User: The target is the UPF0102 protein JJ950_11425 from Hyphomicrobiales: MADRQKAYRTGLQAEEIAARFLRSLGLEEIDRRARMAGGEIDLVVEDAETLVFVEVKARARLSDGVEAVSARQQSRIRAGLRAWLAAHDEDGARMASQNVRCDVVVVAPGHDPLHIPNAFSAAEDGGF

The starting design is a 67-residue minibinder: MKRRVVVEGRGDASAAARRIMEKLGVSKERAYDLLAEALLRAQRERIDPENVPSENGNAPFRLEVEV

Structure prediction before any mutation:
Amino acid sequence: MADRQKAYRTGLQAEEIAARFLRSLGLEEIDRRARMAGGEIDLVVEDAETLVFVEVKARARLSDGVEAVSARQQSRIRAGLRAWLAAHDEDGARMASQNVRCDVVVVAPGHDPLHIPNAFSAAEDGGF
Amino acid sequence: MKRRVVVEGRGDASAAARRIMEKLGVSKERAYDLLAEALLRAQRERIDPENVPSENGNAPFRLEVEV
């Protein structure tokens, strides 16, 4: 009971921590917990050149969050980002002017957030 | 007194952990701890992120692991 509620609250705090960290790097949050037909995207952030879909990993230890994102989870994130673009880039302006990438941010107690840029390809076979 | 050991290779986090295990003779669990510490240190020192492990194919990495 308590461990499940703590994990839930840590997950919400982790997304806020990740968003603030990414903002300090010049990446502005434009969406959070975006519910798409293919799944939920934890954060969407951007600058003028790059649109970034972020998976936030809240873990007790940093080392637990550094492990590669599974192929199944990557597939779900890619489906979600395609749905997001369909809903939010209707005229194609973002795709014409920004690169799209997938990042991971690992949040663990006692550590600064660990940012893993370009953690995996936004496209299924390395092409987008 | 701590020292830094350079660990180089190609691939994702699991490849980097294996290289750390090979070079330092440590357990898998310890290798992932060292990997996480090396990545966080590189971030703080603003070292080129292109030299970190990635799922994007057979990407090169160069890590400074502190032991």
């Amino acid at each position: 009971m308590a461990d499940r509620q703590k994990a839930y609250r840590t997950g919400l705090q982790a997304e806020e921590i990740a968003a603030r960290f990414l903002r300090s790097l010049g990446l502005e949050e434009i969406d959070r917990r975006a519910r798409m037909a293919g799944g939920e995207i934890d954060l969407v952030v951007e600058d003028a050149e790059t649109l970034v879909f972020v998976e936030v990993k809240a873990r007790a230890r940093l080392s637990d969050g550094v492990e590669a994102v599974s192929a199944r989870q990557q597939s779900r994130i890619r489906a979600g980002l395609r749905a997001w673009l369909a809903a939010h880039d209707e005229d194609g302006a973002r795709m014409a002017s920004q690169n799209v990438r997938c990042d991971v941010v690992v949040v663990a107690p006692g550590h600064d957030p660990l940012h893993i840029p370009n953690a995996f390809s936004a496209a299924e076979d390395g092409g987008f | 007194m701590k020292r830094r050991v350079v660990v180089e290779g190609r691939g994702d986090a699991s490849a980097a952990a294996r290289r750390i295990m090979e070079k330092l003779g440590v357990s898998k669990e310890r290798a992932y701890d060292l990997l996480a510490e090396a990545l966080l240190r590189a971030q703080r020192e603003r070292i080129d992120p292109e030299n970190v492990p990635s799922e994007n194919g057979n990407a090169p990495f160069r890590l400074e692991v502190e032991v």

How does it sit?

Model: Its second helix lies across target L62, S63, V66 and L114, with salt bridges to target R61 and D112 on either side. Its first helix touches target V66, and a loop reaches target Q74 and N118 through S121. All structures and outcomes here come from computer predictions, not measurements.

User: Take L39->K with Q43->G. Binder L39 rests on target V66 and L114, while Q43 touches target L114 and hydrogen-bonds to the backbone of P113 and H115.

Model: A large predicted loss, with no reliable placement of the binder. Lysine probably brings charge into a nonpolar patch, and glycine has no side chain to make those bonds.

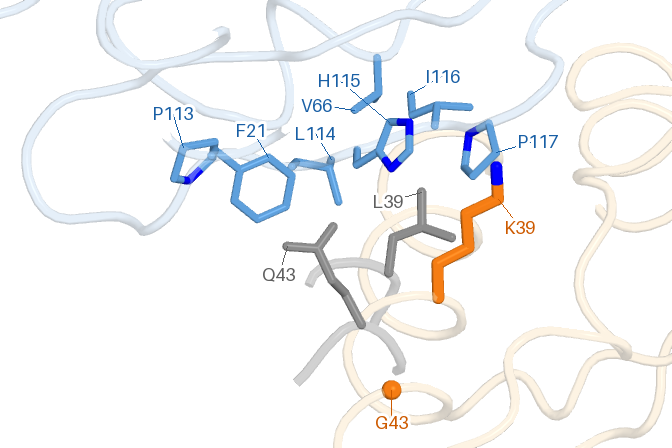
L39->K and Q43->G near target V66, P113, L114 and H115, with old side chains gray, new ones orange and target residues blue. Throughout, dashed lines are the polar contacts of just the one model drawn; some don't hold up in repeat predictions, and the text doesn't count them.

User: What about L39->T at that same nonpolar contact, plus R44->Y, where the arginine pairs with target D112?

Model: This is computed to be strongly unfavorable, and the binding mode is uncertain. Threonine may be too short and polar to replace leucine, and tyrosine cannot form a salt bridge.

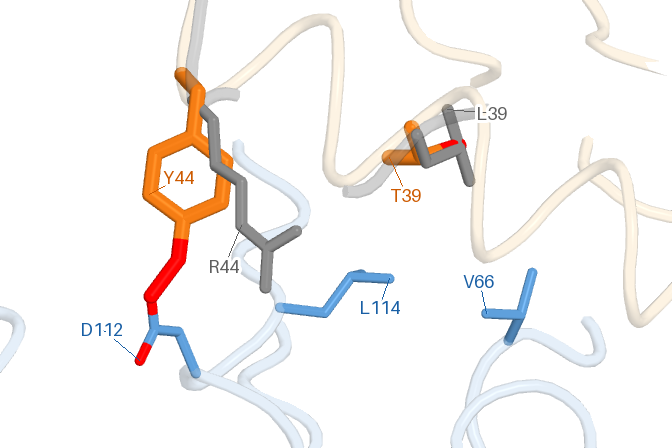
L39->T and R44->Y beside target V66, D112 and L114.

User: And L40->W with N56->Q? Binder L40 touches target L62, H111 and L114; N56 hydrogen-bonds to the backbone of target N118 and S121.

Model: The pair is expected to hurt. No dependable structure emerges, so tryptophan crowding the helix contact and glutamine overreaching the backbone are only guesses.

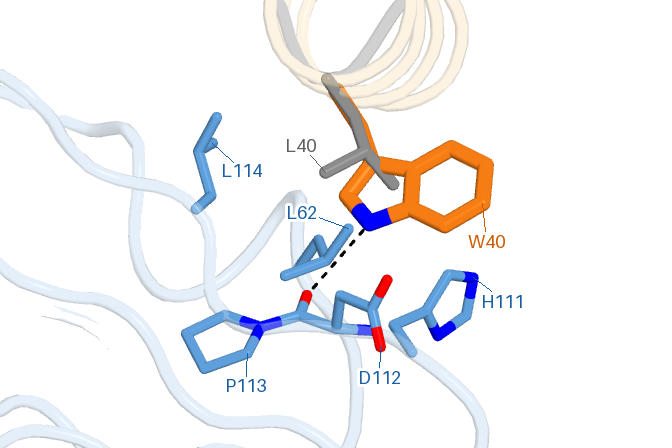
L40->W among target L62, H111 and L114.

User: Consider Q43->M, E55->Q and N56->K. Binder Q43 and N56 bond to target backbone, and E55 bonds to target Q74 and touches F120.

Model: Together they give a large predicted loss and an unresolved pose. Methionine lacks glutamine's hydrogen-bonding amide, which may matter, but the loop changes could also be responsible.

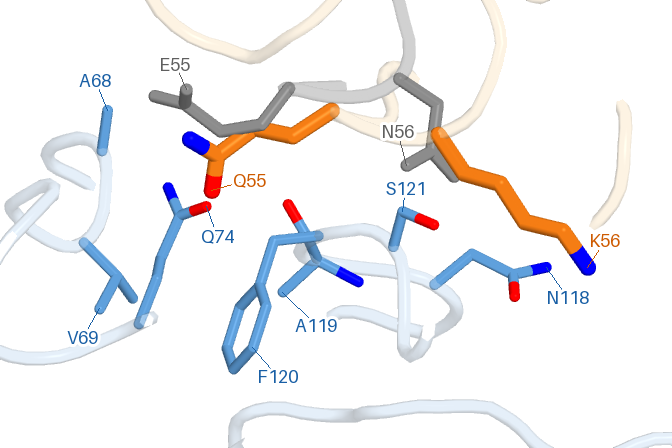
E55->Q and N56->K near target Q74, N118, F120 and S121.

User: How do E29->D and R44->E fare? The old residues form salt bridges with target R61 and D112, respectively.

Model: The prediction is essentially unchanged, so the starting design remains the reference, the best so far. Binder D29 has no lasting contact, and E44 sits near the like-charged target D112. Both bridges appear dispensable, perhaps because water competes for charges at the rim.

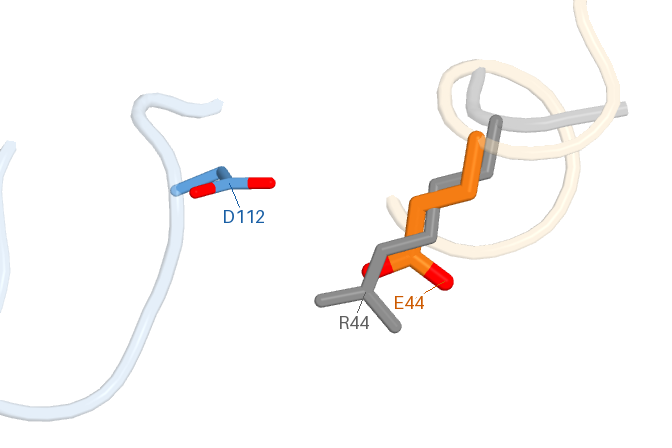
R44->E next to target D112.

User: Suppose we make A13->S, E29->K and Q43->L. Binder A13 touches target V66, E29 pairs with target R61, and Q43 bonds to target backbone.

Model: That is expected to hurt badly, and the binder finds no clear position. Leucine cannot reproduce glutamine's side-chain bonds, a plausible cause that this variant does not isolate.

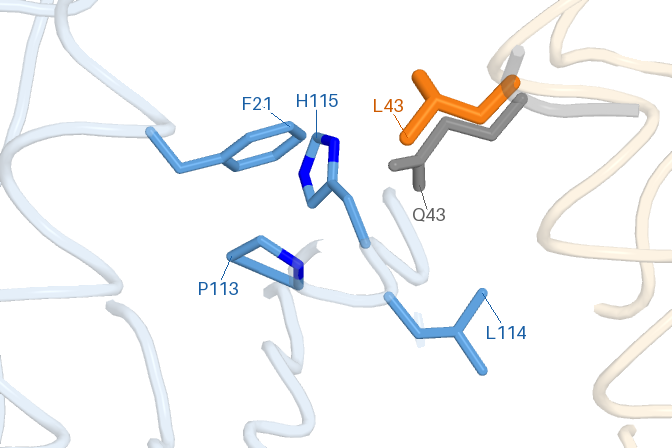
Q43->L near target F21, P113, L114 and H115.

User: What of Y32->H and A36->L? Binder Y32 leans on target E67, and A36 on target L62 and S63.

Model: The computed effect is very unfavorable, with no trustworthy pose. Alanine lets a helix approach closely, so leucine may push it away; histidine also offers less surface than tyrosine.

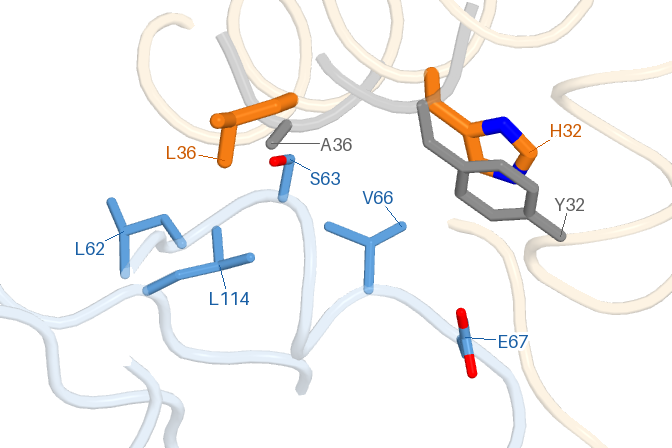
A36->L and Y32->H facing target L62, S63, V66 and E67.

User: Now S54->M with E55->L. Binder S54 bonds to the backbone of target N118, and E55 meets target Q74 and F120.

Model: A predicted gain, and this variant becomes the reference. Binder M54 lies against target N118, A119 and F120. Binder L55 settles among target V66, V104, I116 and A119, forming a backbone-to-backbone hydrogen bond with A119. Burying this nonpolar surface likely outweighs the lost polar contacts, including binder N56's bond to target S121.

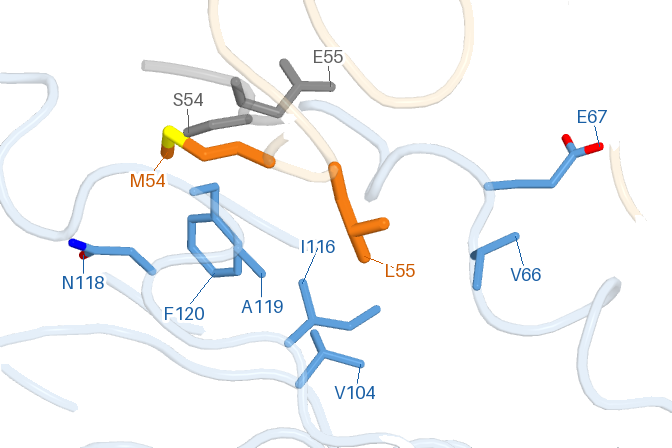
E55->L and S54->M near target V66, V104, I116, A119 and F120, with the old binder overlaid on the new pose.

User: From there, what do Q43->F and L55->Q do? Binder Q43 keeps its backbone bonds and touches target F21 and L114; L55 occupies the nonpolar pocket.

Model: They are computed to be highly unfavorable, leaving the placement in doubt. Phenylalanine removes an amide that has bonding partners, while glutamine introduces one among hydrocarbons. Either could be costly.

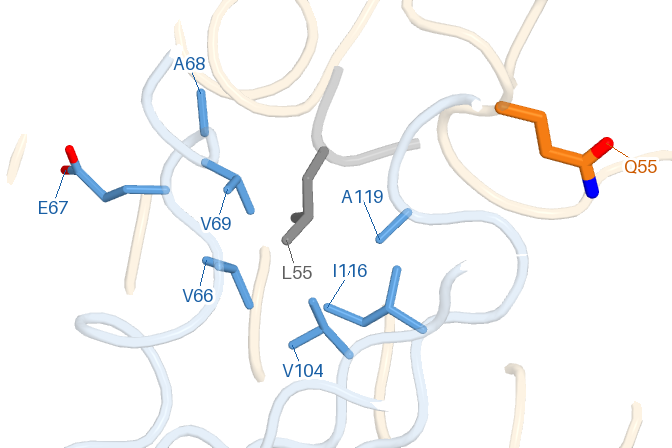
L55->Q near target V66, V104, I116 and A119, with the variant overlaid on the earlier pose.

User: And A13->S, E29->R and P53->L? Binder A13 grazes target V66, E29 pairs with target R61, and P53 has no stable contact.

Model: These are expected to help, and all three carry into the new reference. Binder S13 bonds to the backbone of target V66, L53 brushes target I116, and N56 gains contact with target V69. The added bond or a more adaptable loop may offset placing binder R29 near the like-charged target R61.

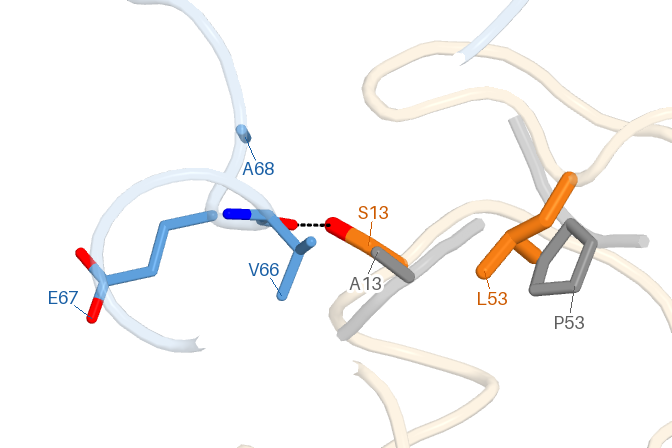
A13->S and P53->L, shown with target V66, E67 and A68.

User: How about Y32->I, A36->N and M54->Q? Binder Y32 covers target V66 and E67, A36 meets target L62, S63 and V66, and M54 touches target F120.

Model: The predicted loss is large, and no convincing arrangement appears. Position 36 again grows, possibly beyond the available room, but losing the aromatic ring or the nonpolar methionine may contribute.

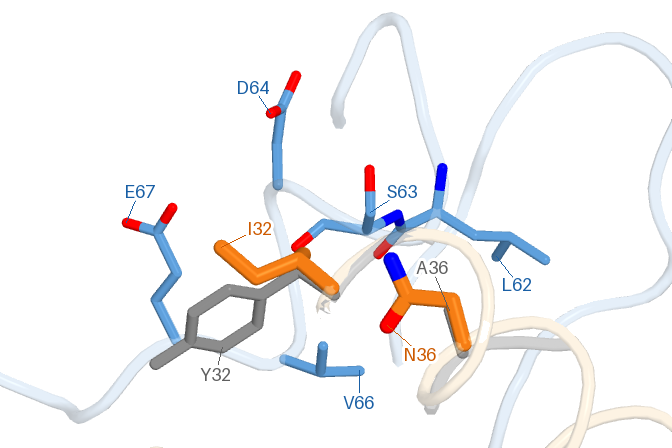
A36->N and Y32->I near target L62, S63, V66 and E67, with the variant overlaid on the earlier pose.

User: What happens with L35->I and L40->I? Binder L35 contacts target V66, and L40 contacts target L62 and L114.

Model: The pair is computed to be favorable and joins the reference. Both isoleucines keep the same partners, so the contacts do not explain the gain. Branching nearer the backbone may subtly improve the fit.

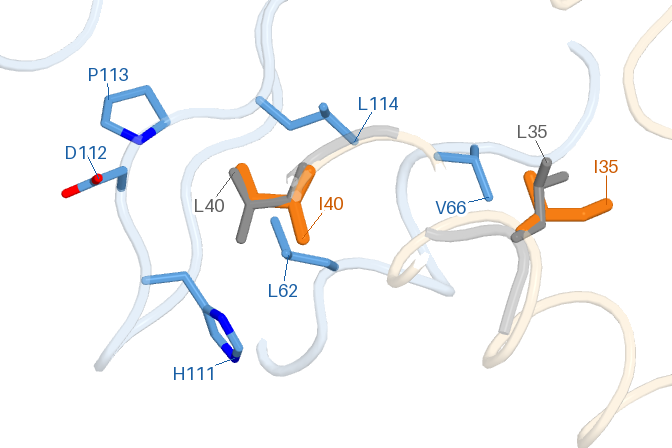
L40->I and L35->I against target L62, V66 and L114.

User: Take I40->M, L55->M and N56->K. Binder I40 touches target L62 and L114, and L55 fills its pocket. N56 now contacts target A68, V69 and Q74, bonding to the backbone of V69 and A119.

Model: Expect these to hurt considerably. Binder M40 adds target D112, M55 trades target V104 for A68, and K56 retains only the backbone bond to target A119. Despite new contacts elsewhere, binder A36, Q43 and M54 each lose a partner. A poorer loop fit is a likely factor.

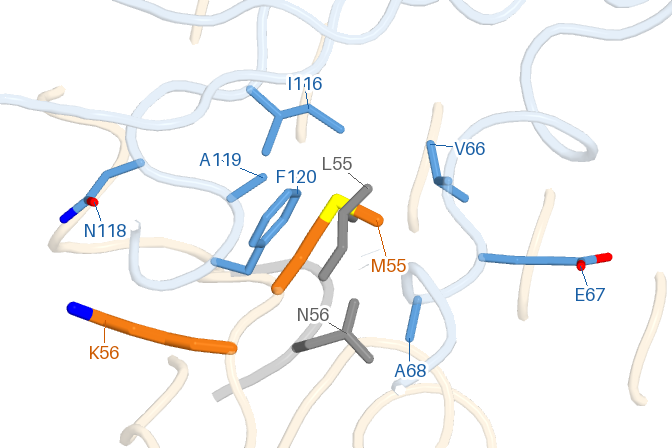
L55->M and N56->K near target V66, A68, I116 and A119.

User: And I35->V, L53->F and L55->M? Binder I35 rests on target V66, L53 skims target I116, and L55 sits in the pocket.

Model: A large loss is predicted. Binder V35 hardly reaches target V66, and F53 has no persistent partner. M55 gains target A68 and V69 but loses I116 and the A119 bond, while binder M54 leaves target A119 and F120. Unbranched methionine may seat the loop less well than leucine.

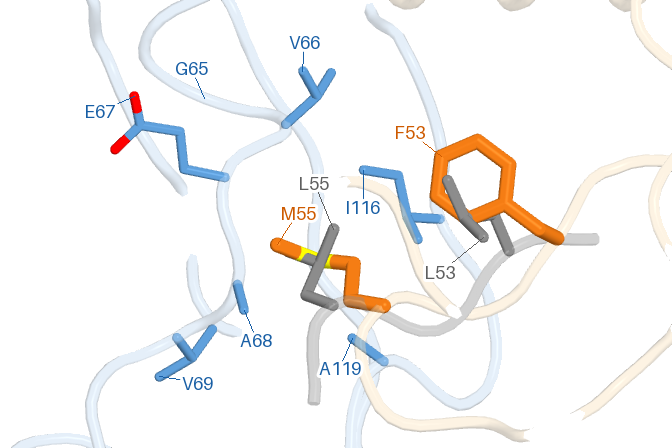
L55->M and L53->F, shown with target V66, A68, V69, I116 and A119.

User: What about R29->E, where the arginine sits near target R61, with L55->S in the pocket?

Model: This is computed to be markedly unfavorable, and the binder shifts. Its E29 forms no steady salt bridge, S55 only grazes target A119 and F120, and N56 loses target A68 and V69. Serine is probably too small and polar to anchor the loop.

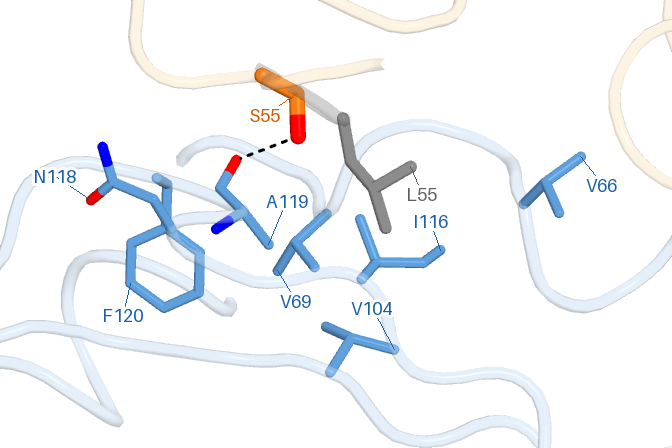
L55->S near target V66, V104, I116, A119 and F120.

User: Consider M54->I and N56->I. Binder M54 lies on target A119 and F120, and N56 on target A68, V69 and Q74.

Model: They bring a large predicted loss. The loop residues roughly exchange sides: binder I54 brushes target A68, I56 meets target A119 and F120, and L55 bonds to the backbone of target V69. Binder I35 and A36 lose target V66, suggesting that the rearrangement disturbs the helix too.

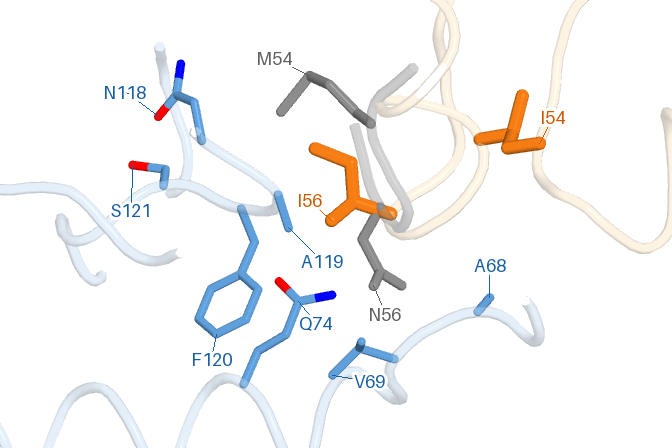
N56->I and M54->I near target A68, V69, A119 and F120.

User: How do R29->D and Q43->R compare? Binder R29 neighbors target R61; Q43 touches target F21 and L114 and bonds to the backbone of P113 and H115.

Model: They are expected to hurt substantially. Binder D29 makes no stable contact, and R43 gives up all of glutamine's partners for a glancing touch on target L25. Since aspartate at 29 is tolerated in an earlier variant, losing Q43 is the likelier cause.

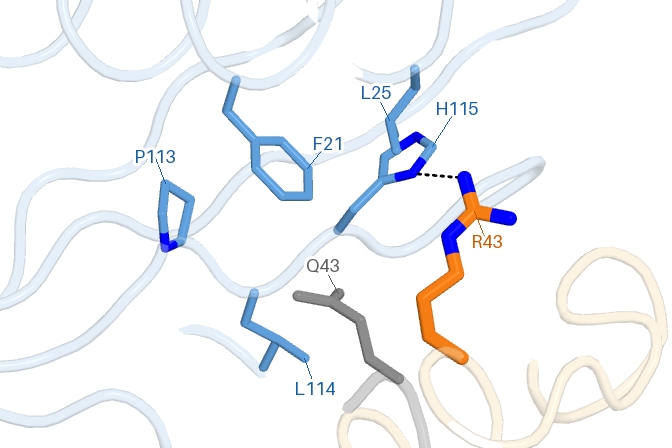
Q43->R near target F21, L25, P113, L114 and H115.

User: And D33->E with N56->V? Binder D33 hydrogen-bonds to target S63, and N56 contacts target A68, V69, Q74 and A119.

Model: The computed effect is about neutral, so the reference stays. Binder E33 only skims target S63. V56 keeps asparagine's neighbors and the A119 backbone bond but loses the V69 bond, while binder L55 gains contact with target V69. Nonpolar contact may compensate for the missing bonds.

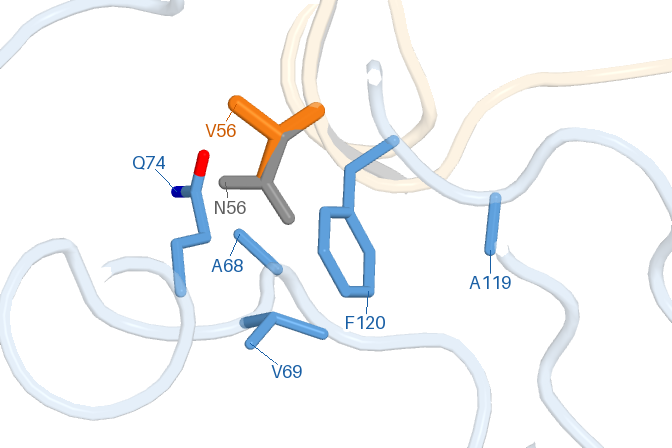
N56->V against target A68, V69, Q74 and A119.

User: Which design comes out best?

Model: The reference carrying A13->S, E29->R, L35->I, L40->I, P53->L, S54->M and E55->L. Its interface is confidently modelled, with a large predicted gain over the start.

Its sequence is: MKRRVVVEGRGDSSAAARRIMEKLGVSKRRAYDLIAEALIRAQRERIDPENVLMLNGNAPFRLEVEV

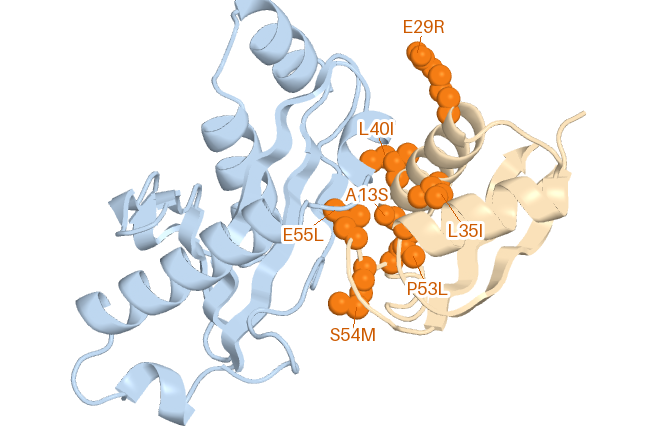
The whole final complex, with the target pale blue, the binder pale orange and side chains that differ from the start as orange spheres.

User: So what does this target want from a binder?

Model: The predictions favor a closely fitted nonpolar surface with hydrogen bonds to target backbone, though every variant combines changes, so individual roles are inferred.

On the binder's helix, they favor Y32, I35, a small A36, L39 and I40 over target L62, V66 and L114, with Q43 bonding to the backbone of target P113 and H115. In the loop, they favor L55 in the pocket of target V66, V104, I116 and A119, flanked by M54 on target F120 and a compact asparagine or valine at 56. The salt bridges from binder positions 29 and 44 seem optional.

The predictions argue against replacing binder Q43 or L55, enlarging A36, making position 39 polar, or putting tryptophan or methionine at 40 and longer side chains at 56.